The target was a bacterial DUF6984 domain-containing protein.

Target sequence: MPLRKPSPEELRFISFLIREASTKIASKWEDSLMVTSMDDAGLGSLLLYPSGKIVNDREFGRVMFEVEFKDADNVPVVASLNLDQHGELFELDIWKVNFDPLIRFPDV

Starting minibinder: MVDVKEVLEELRERFPDAYEDFVEAVEENYGSDSIEDAIYEVLEEHGLPASEPQARILLRALERQ

In silico complex, binder last:
């Protein structure tokens, strides 16, 4: 699966969630972060690779921060920034309540 | 500002039969390690997109009401 740099919109939203969380991420993840879109029918969920490289054998550890917002079409969305079992950035999960693809992240 | 009650109200309005099955799944599997799998199965039964991350988020929302 090809890694890519997060879009400016994705990076802004991930940065927002990290700022709102109590848990600090000490690494310089902003310079190295690579992502890949999950196979979720374009809902917007991402696998996160803060080292910039594929890391195998990662598991869900815990939710770092979760928010609710409205998409551009006024449909509610829940977004969850999750850490792996080692406390590293793992995934950004997106659930739009009508199960349609996310149109855009909110301005943050 | 959106809160969990608004999220769940929208789910119930759009998918009332699925919503009832989600609530039943939570009730029937309370305290069980199987509860997330039960949510996943309700998604599939209703032809909704199902994934482990999505079942996890939905379960957390249902548990917060």
């Amino acid at each position: 699966m090809p890694l890519r740099k997060p879009s400016p919109e994705e990076l802004r939203f991930i940065s927002f969630l990290i700022r709102e969380a109590s848990t600090k991420i000490a690494s310089k993840w902003e310079d190295s972060l690579m992502v890949t879109s999950m196979d979720d029918a374009g809902l917007g969920s991402l696998l996160l690779y803060p080292s910039g490289k594929i890391v195998n054998d990662r598991e869900f550890g815990r939710v770092m921060f979760e928010v609710e917002f409205k998409d551009a079409d006024n449909v509610p969305v829940v977004a969850s920034l999750n850490l792996d079992q080692h406390g590293e950035l793992f995934e950004l999960d997106i659930w739009k309540v009508n199960f349609d693809p996310l149109i855009r992240f909110p301005d943050v | 500002m959106v809160d969990v009650k608004e999220v769940l109200e929208e789910l119930r309005e759009r998918f009332p039969d699925a919503y009832e099955d989600f609530v039943e799944a939570v009730e029937e599997n309370y305290g069980s390690d199987s509860i997330e799998d039960a949510i996943y199965e309700v998604l599939e039964e209703h032809g909704l997109p199902a994934s482990e991350p999505q079942a996890r988020i939905l379960l957390r929302a249902l548990e917060r009401q």

All structures and binding changes described here were computed predictions, not measurements.

## Variant 1: Gln65Leu

Predicted binding of the target improved after Gln65Leu, and this variant became the incumbent. Neither side chain, at the binder's C-terminus, made a lasting target contact. Binder Ile57 traded target Ile94 for Ala79, but the contacts did not explain the gain.

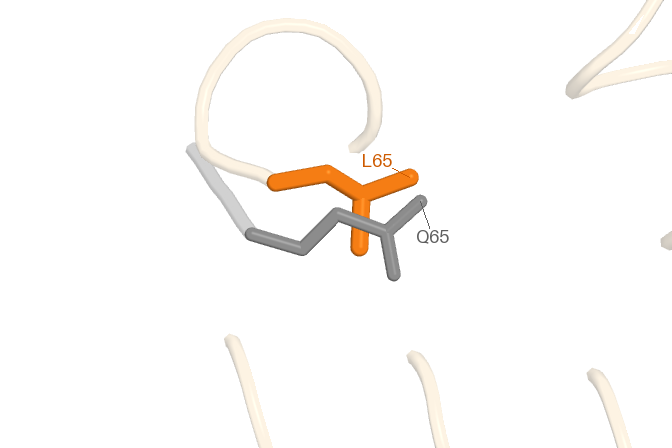
Gln65Leu, with no target residue near enough to draw; close-ups show the old side chain in gray, the new in orange and target residues in blue. Here and below, any dashes link polar atoms that lie close in one sampled model; the text counts only contacts that most of the models share.

## Variant 2: Val2Ala

Val2Ala was binding-neutral in the prediction and was not kept. In the binder's N-terminal loop, valine had touched target Glu68, Phe69 and Lys70. Alanine reached only Glu68, suggesting that the other contacts contributed little.

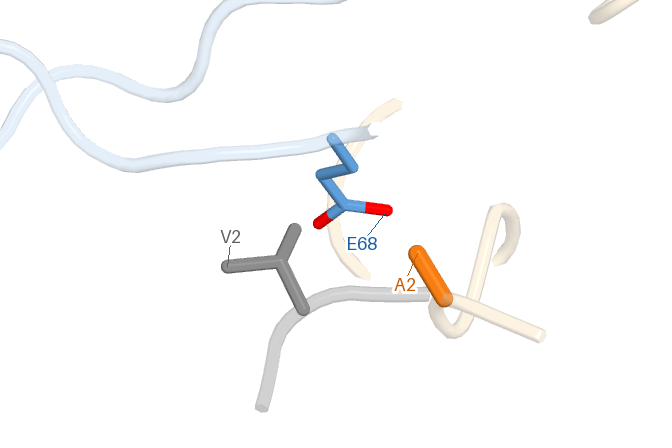
Val2Ala beside target Glu68, with the old binder overlaid on the new pose.

## Variant 3: Leu48His + Leu58Phe

Predicted affinity for Leu48His + Leu58Phe was severely compromised. Binder Leu48, in a loop, had rested against target Phe99, and Leu58, in helix 4, against target Trp95. The variant could not be placed reliably. Added polarity or added bulk may have disturbed this hydrophobic patch, but the pair did not separate the two.

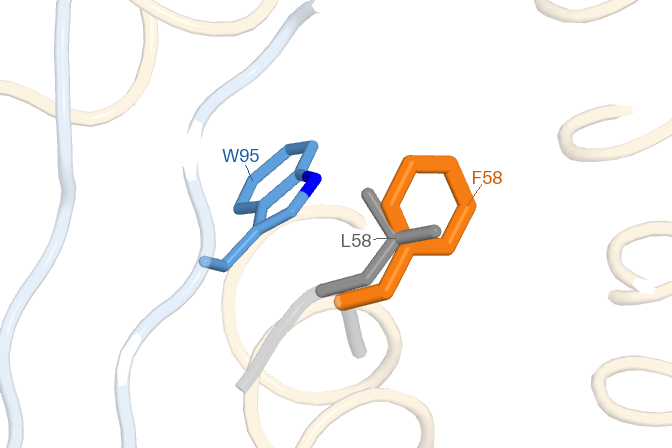
Leu58Phe with target Trp95.

## Variant 4: Phe15His

For the Phe15His variant, modelled affinity declined. The binder's loop phenylalanine had contacted target Asn98 and Phe99; histidine kept only Phe99, although binder Arg60 gained a hydrogen bond to target Ser80. The more polar ring was probably a poorer partner for Phe99.

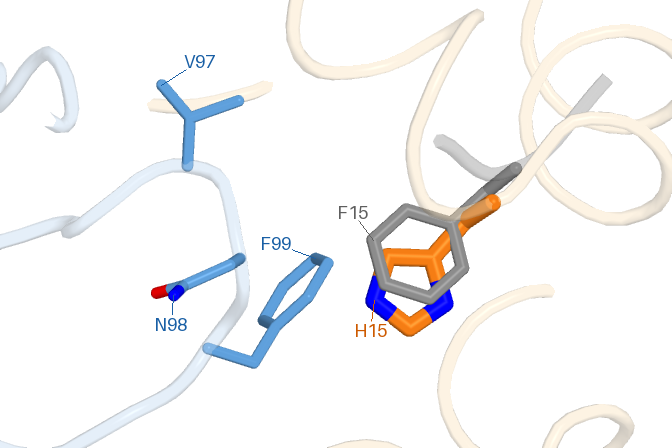
Phe15His with target Val97, Asn98 and Phe99.

## Variant 5: Pro53Arg + Ile57Tyr

Pro53Arg + Ile57Tyr was predicted to give a far poorer binder than the incumbent. In helix 4, position 53 kept target Asp93 but lost Met38, while position 57 kept target Val78 and Trp95 but lost Ala79, Ser80 and Asp93. Binder Arg60 also left target Val63, and binder Arg64 lost its salt bridge to target Glu68. One or both larger side chains may have unseated the helix.

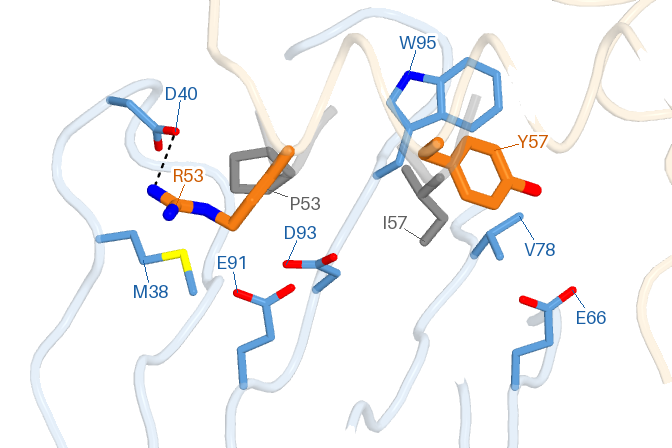
Pro53Arg + Ile57Tyr with target residues including Met38, Val78, Asp93 and Trp95.

## Variant 6: Val2Glu

Computed binding deteriorated after Val2Glu. Position 2 lost its target contacts, binder Asp3 came close to target Glu68, and binder Arg64 no longer paired with that glutamate. Since alanine had been tolerated, charge repulsion was a likelier cause than the loss of valine.

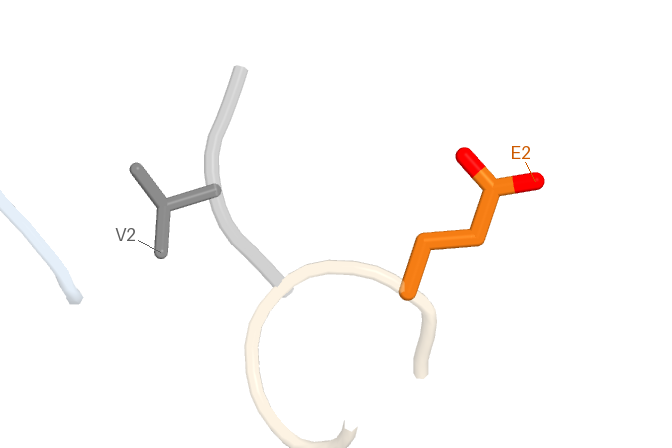
Val2Glu, with the old binder overlaid on the new pose and no target residue near enough to draw.

## Variant 7: Leu58Trp

Leu58Trp greatly hindered predicted binding. Leucine had lain against target Trp95, whereas tryptophan left no dependable binding arrangement. The space probably could not take a large ring, so Leu58Phe may also have contributed to the earlier paired loss.

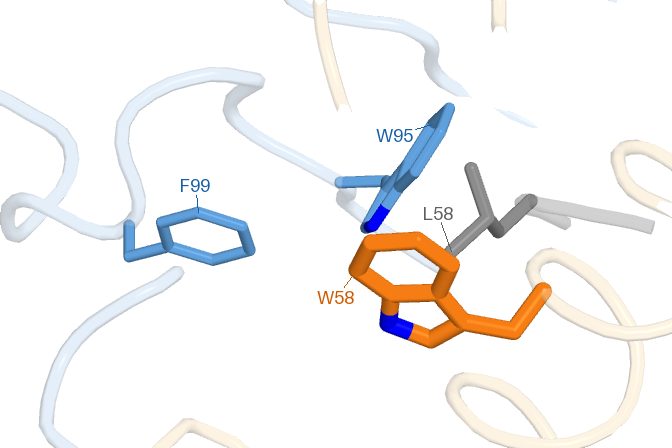
Leu58Trp with target Trp95 and Phe99.

## Variant 8: Ala61Ser

Modelled affinity for Ala61Ser was compromised. This helix 4 alanine had only grazed target Trp95; serine brushed target Glu66, Val78 and Trp95. Binder Arg60 gained a hydrogen bond to target Ser80, and binder Ile57 exchanged target Ala79 for Ile94. A hydroxyl beside hydrophobic groups may have cost more in shed water than it returned.

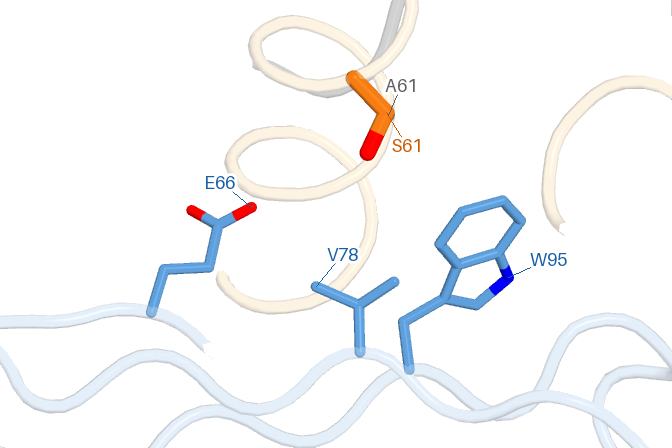
Ala61Ser with target Glu66, Val78 and Trp95.

## Variant 9: Phe15Tyr

For the Phe15Tyr variant, predicted affinity declined. Tyrosine kept the contacts with target Asn98 and Phe99 and hydrogen-bonded to the Asn98 backbone, while binder Arg60 bonded to target Ser80. These gains did not explain the decline, though the histidine result also suggested that polarity was unwelcome here.

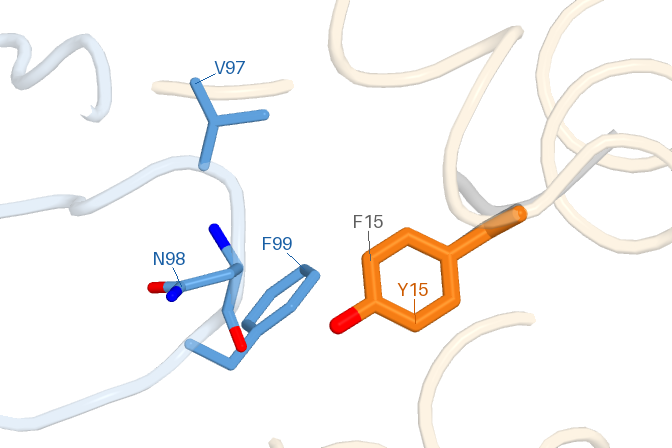
Phe15Tyr with target Val97, Asn98 and Phe99.

## Variant 10: Ile57Trp

Ile57Trp was expected to bind less well than the incumbent. Tryptophan retained target Val78 and Trp95 and hydrogen-bonded to Glu66, but gave up Ala79, Ser80 and Asp93, as tyrosine had. Binder Val2 shifted toward target Glu66, Val67 and Val78, and binder Glu6 lost its salt bridge to target Lys70. Compact isoleucine apparently fitted these strands better than a broad ring.

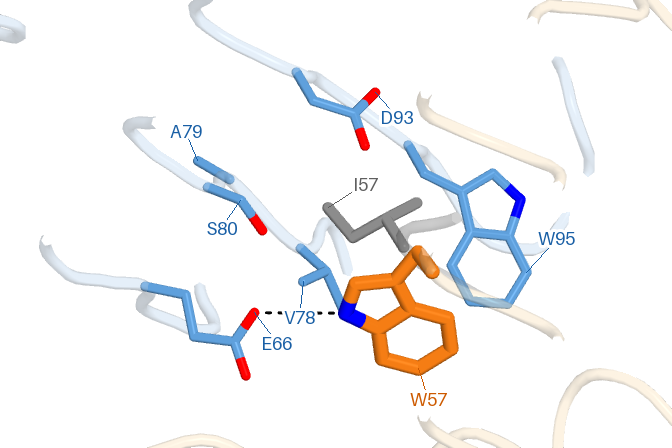
Ile57Trp with target Glu66, Val78, Ala79, Ser80, Asp93 and Trp95.

## Variant 11: Glu10Phe + Ala61Glu

Predicted binding deteriorated sharply after Glu10Phe + Ala61Glu, and the binder's placement became uncertain. Glu10, in helix 1, had lain across target Pro76 and Val97, with binder Ala61 just reaching target Trp95. A charge where serine had already been unfavorable was a plausible cause, but neither mutation was tested alone.

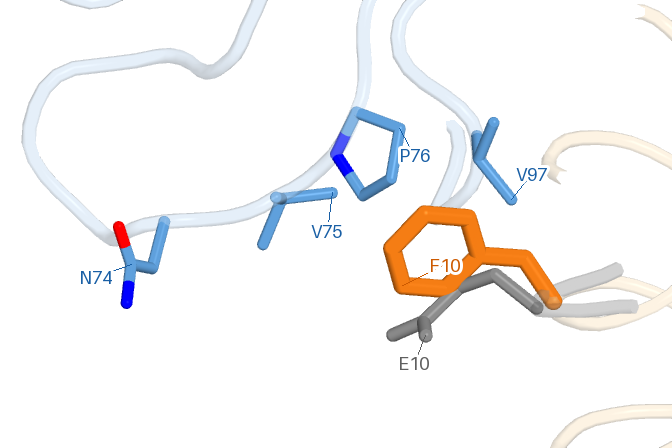
Glu10Phe with target Asn74, Val75, Pro76 and Val97, with the variant overlaid on the earlier pose.

## Variant 12: Val2Tyr + Gln54Ala

Val2Tyr + Gln54Ala helped modelled binding, and both mutations joined Gln65Leu in the incumbent. Tyr2 lay along target Glu66, Val67, Glu68 and Val78, leaving Phe69 and Lys70. In helix 4, Gln54 had skimmed target Leu43, Ile94, Trp95 and Phe99, whereas alanine settled against Trp95.

Among other shifts, binder Pro53 and Ile57 gained target Ser45 and Ile94 respectively, while binder Glu6 lost its bridge to target Lys70 and approached Glu68. Broader coverage by tyrosine, closer seating through alanine, or both may have outweighed that electrostatic cost.

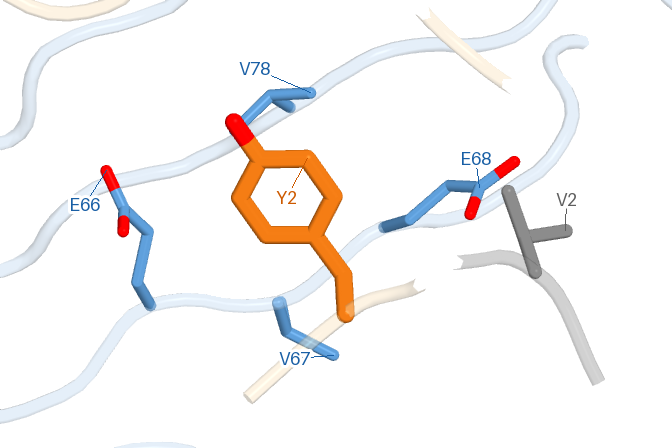
Val2Tyr with target Glu66, Val67, Glu68 and Val78, with the old binder overlaid on the new pose.

## Variant 13: Glu6Lys + Arg64Glu

Computed affinity for Glu6Lys + Arg64Glu was heavily compromised, and no trustworthy complex emerged. Lysine in helix 1 might have relieved repulsion from target Glu68, but Arg64Glu in helix 4 replaced a salt-bridge partner of target Glu66 with a like charge. That reversal was the likelier culprit, although it was not isolated.

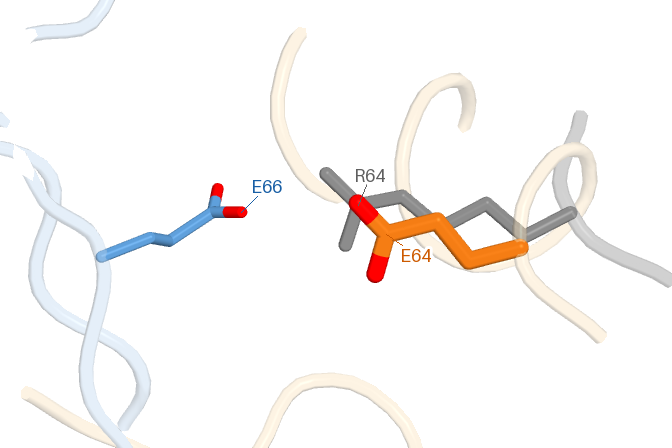
Arg64Glu with target Glu66, with the variant overlaid on the earlier pose.

## Variant 14: Arg60Gln

For the Arg60Gln variant, predicted affinity fell steeply. This helix 4 arginine had leaned on target Val63, formed a salt bridge with Glu66 and hydrogen-bonded to Ser80. Glutamine held none of these, and binder Val7 lost target Glu68 and Val78. Arginine's charge and reach probably anchored the helix.

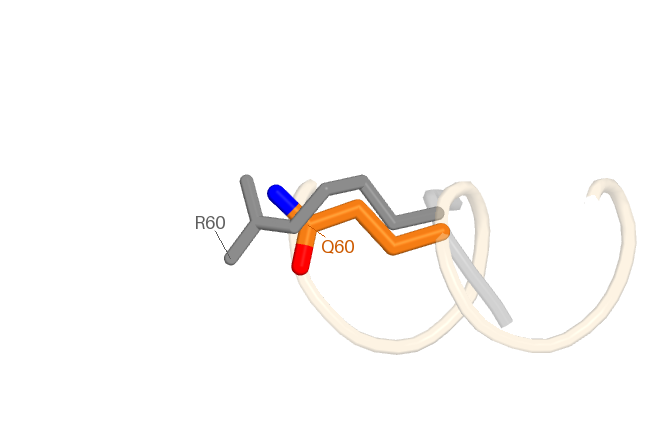
Arg60Gln, with the old binder overlaid on the new pose and no target residue near enough to draw.

## Variant 15: Leu43Met

Leu43Met was predicted to make a better binder than the incumbent and was carried forward. This helix 3 position of the binder touched target Phe99 before and after. Flexible methionine may have fitted the ring more closely, but the unchanged contacts left the reason open.

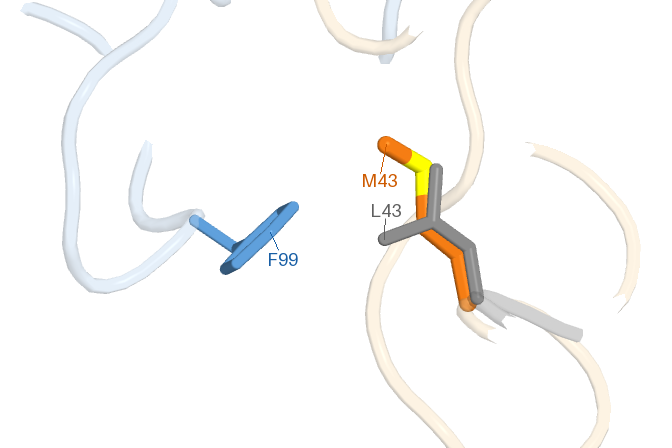
Leu43Met with target Phe99.

## Variant 16: Arg14Leu

Modelled binding remained comparable after Arg14Leu, so the incumbent stayed. In helix 1, leucine kept target Asn98 and exchanged Val75 for Val97, while binder Leu11 lost target Phe99. Arg14 had formed no salt bridge with the target, which may explain why its charge was dispensable.

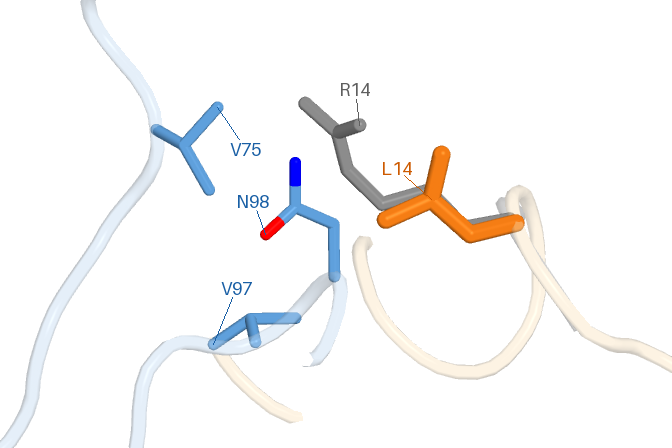
Arg14Leu with target Val75, Val97 and Asn98.

## Variant 17: Pro53His

Pro53His hindered predicted binding. Histidine preserved the contacts with target Met38, Ser45 and Asp93 and added a hydrogen bond to Asp93, but binder Ser51 lost target Asp40. Proline's compact, rigid shape may have suited this early part of helix 4, consistent with the loss in the pair containing Pro53Arg.

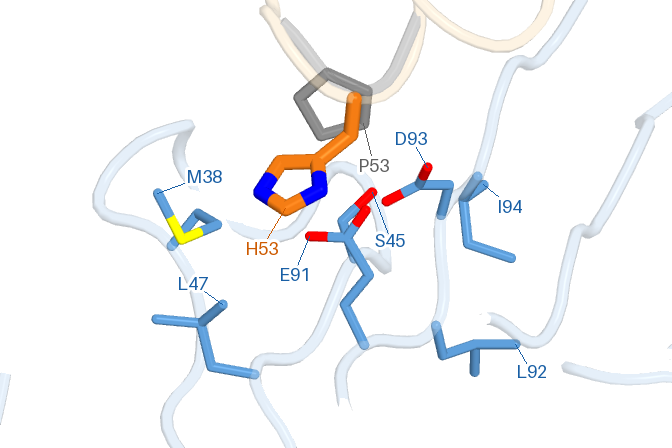
Pro53His with target residues including Met38, Ser45 and Asp93.

## Variant 18: Phe15Met

For the Phe15Met variant, computed affinity held steady, and the incumbent was retained. Methionine maintained the contacts with target Asn98 and Phe99. Binder Leu11 moved from target Phe99 to Val97, and binder Arg14 and Pro49 lost target Asn98 and Phe99 respectively. Set beside histidine and tyrosine, this suggested that nonpolar character mattered more than aromaticity.

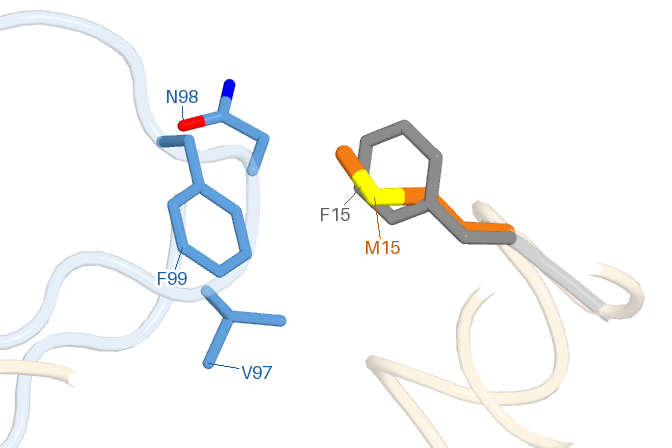
Phe15Met with target Val97, Asn98 and Phe99.

## The resulting design

The best design was variant 15, carrying Val2Tyr + Leu43Met + Gln54Ala + Gln65Leu. Its predicted binding was far better than the starting design's, and its interface was modelled with confidence.

Final sequence: MYDVKEVLEELRERFPDAYEDFVEAVEENYGSDSIEDAIYEVMEEHGLPASEPAARILLRALERL

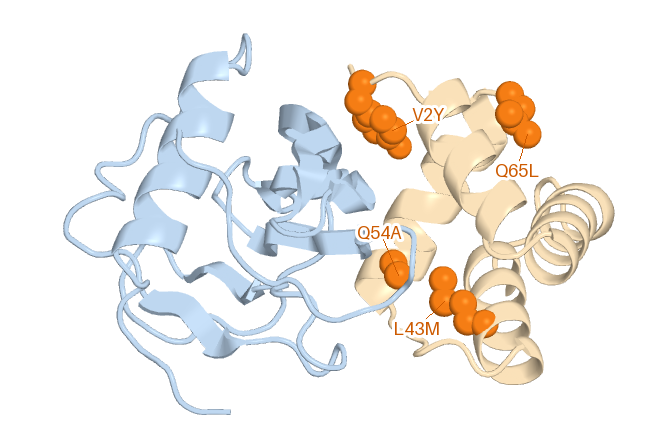
The final complex, with the target in pale blue, the binder in pale orange and side chains changed from the start as orange spheres.

## What the predictions favored

Binder helix 4 carried much of the interface. The predictions favored compact, nonpolar side chains there: Pro53 by target Met38, and Ala54, Ile57, Leu58 and Ala61 around target Trp95. Arginines met the neighboring acids, with binder Arg56 pairing with target Glu91 and Asp93, and binder Arg60 and Arg64 with target Glu66. Of these arginines, only Arg60 was tested alone.

Target Phe99 was surrounded by hydrophobic binder residues: Leu11, Phe15, Met43, Leu48 and Pro49. Methionine was preferred to leucine at binder position 43 and matched phenylalanine at 15, while position 14 tolerated leucine. Binder Tyr2 and Ala54 were supported only as a pair, and Leu65 helped without an evident contact.

The predictions argued against large rings at binder positions 57 and 58, histidine at 53, polar groups at 15 and 61, an acid at 2 and probably at 64, and glutamine in place of Arg60. New hydrogen bonds from positions 15, 53 and 57 each accompanied poorer predicted binding. The favored pattern was a close nonpolar fit around target Trp95 and Phe99, bordered by arginines facing the target's acids.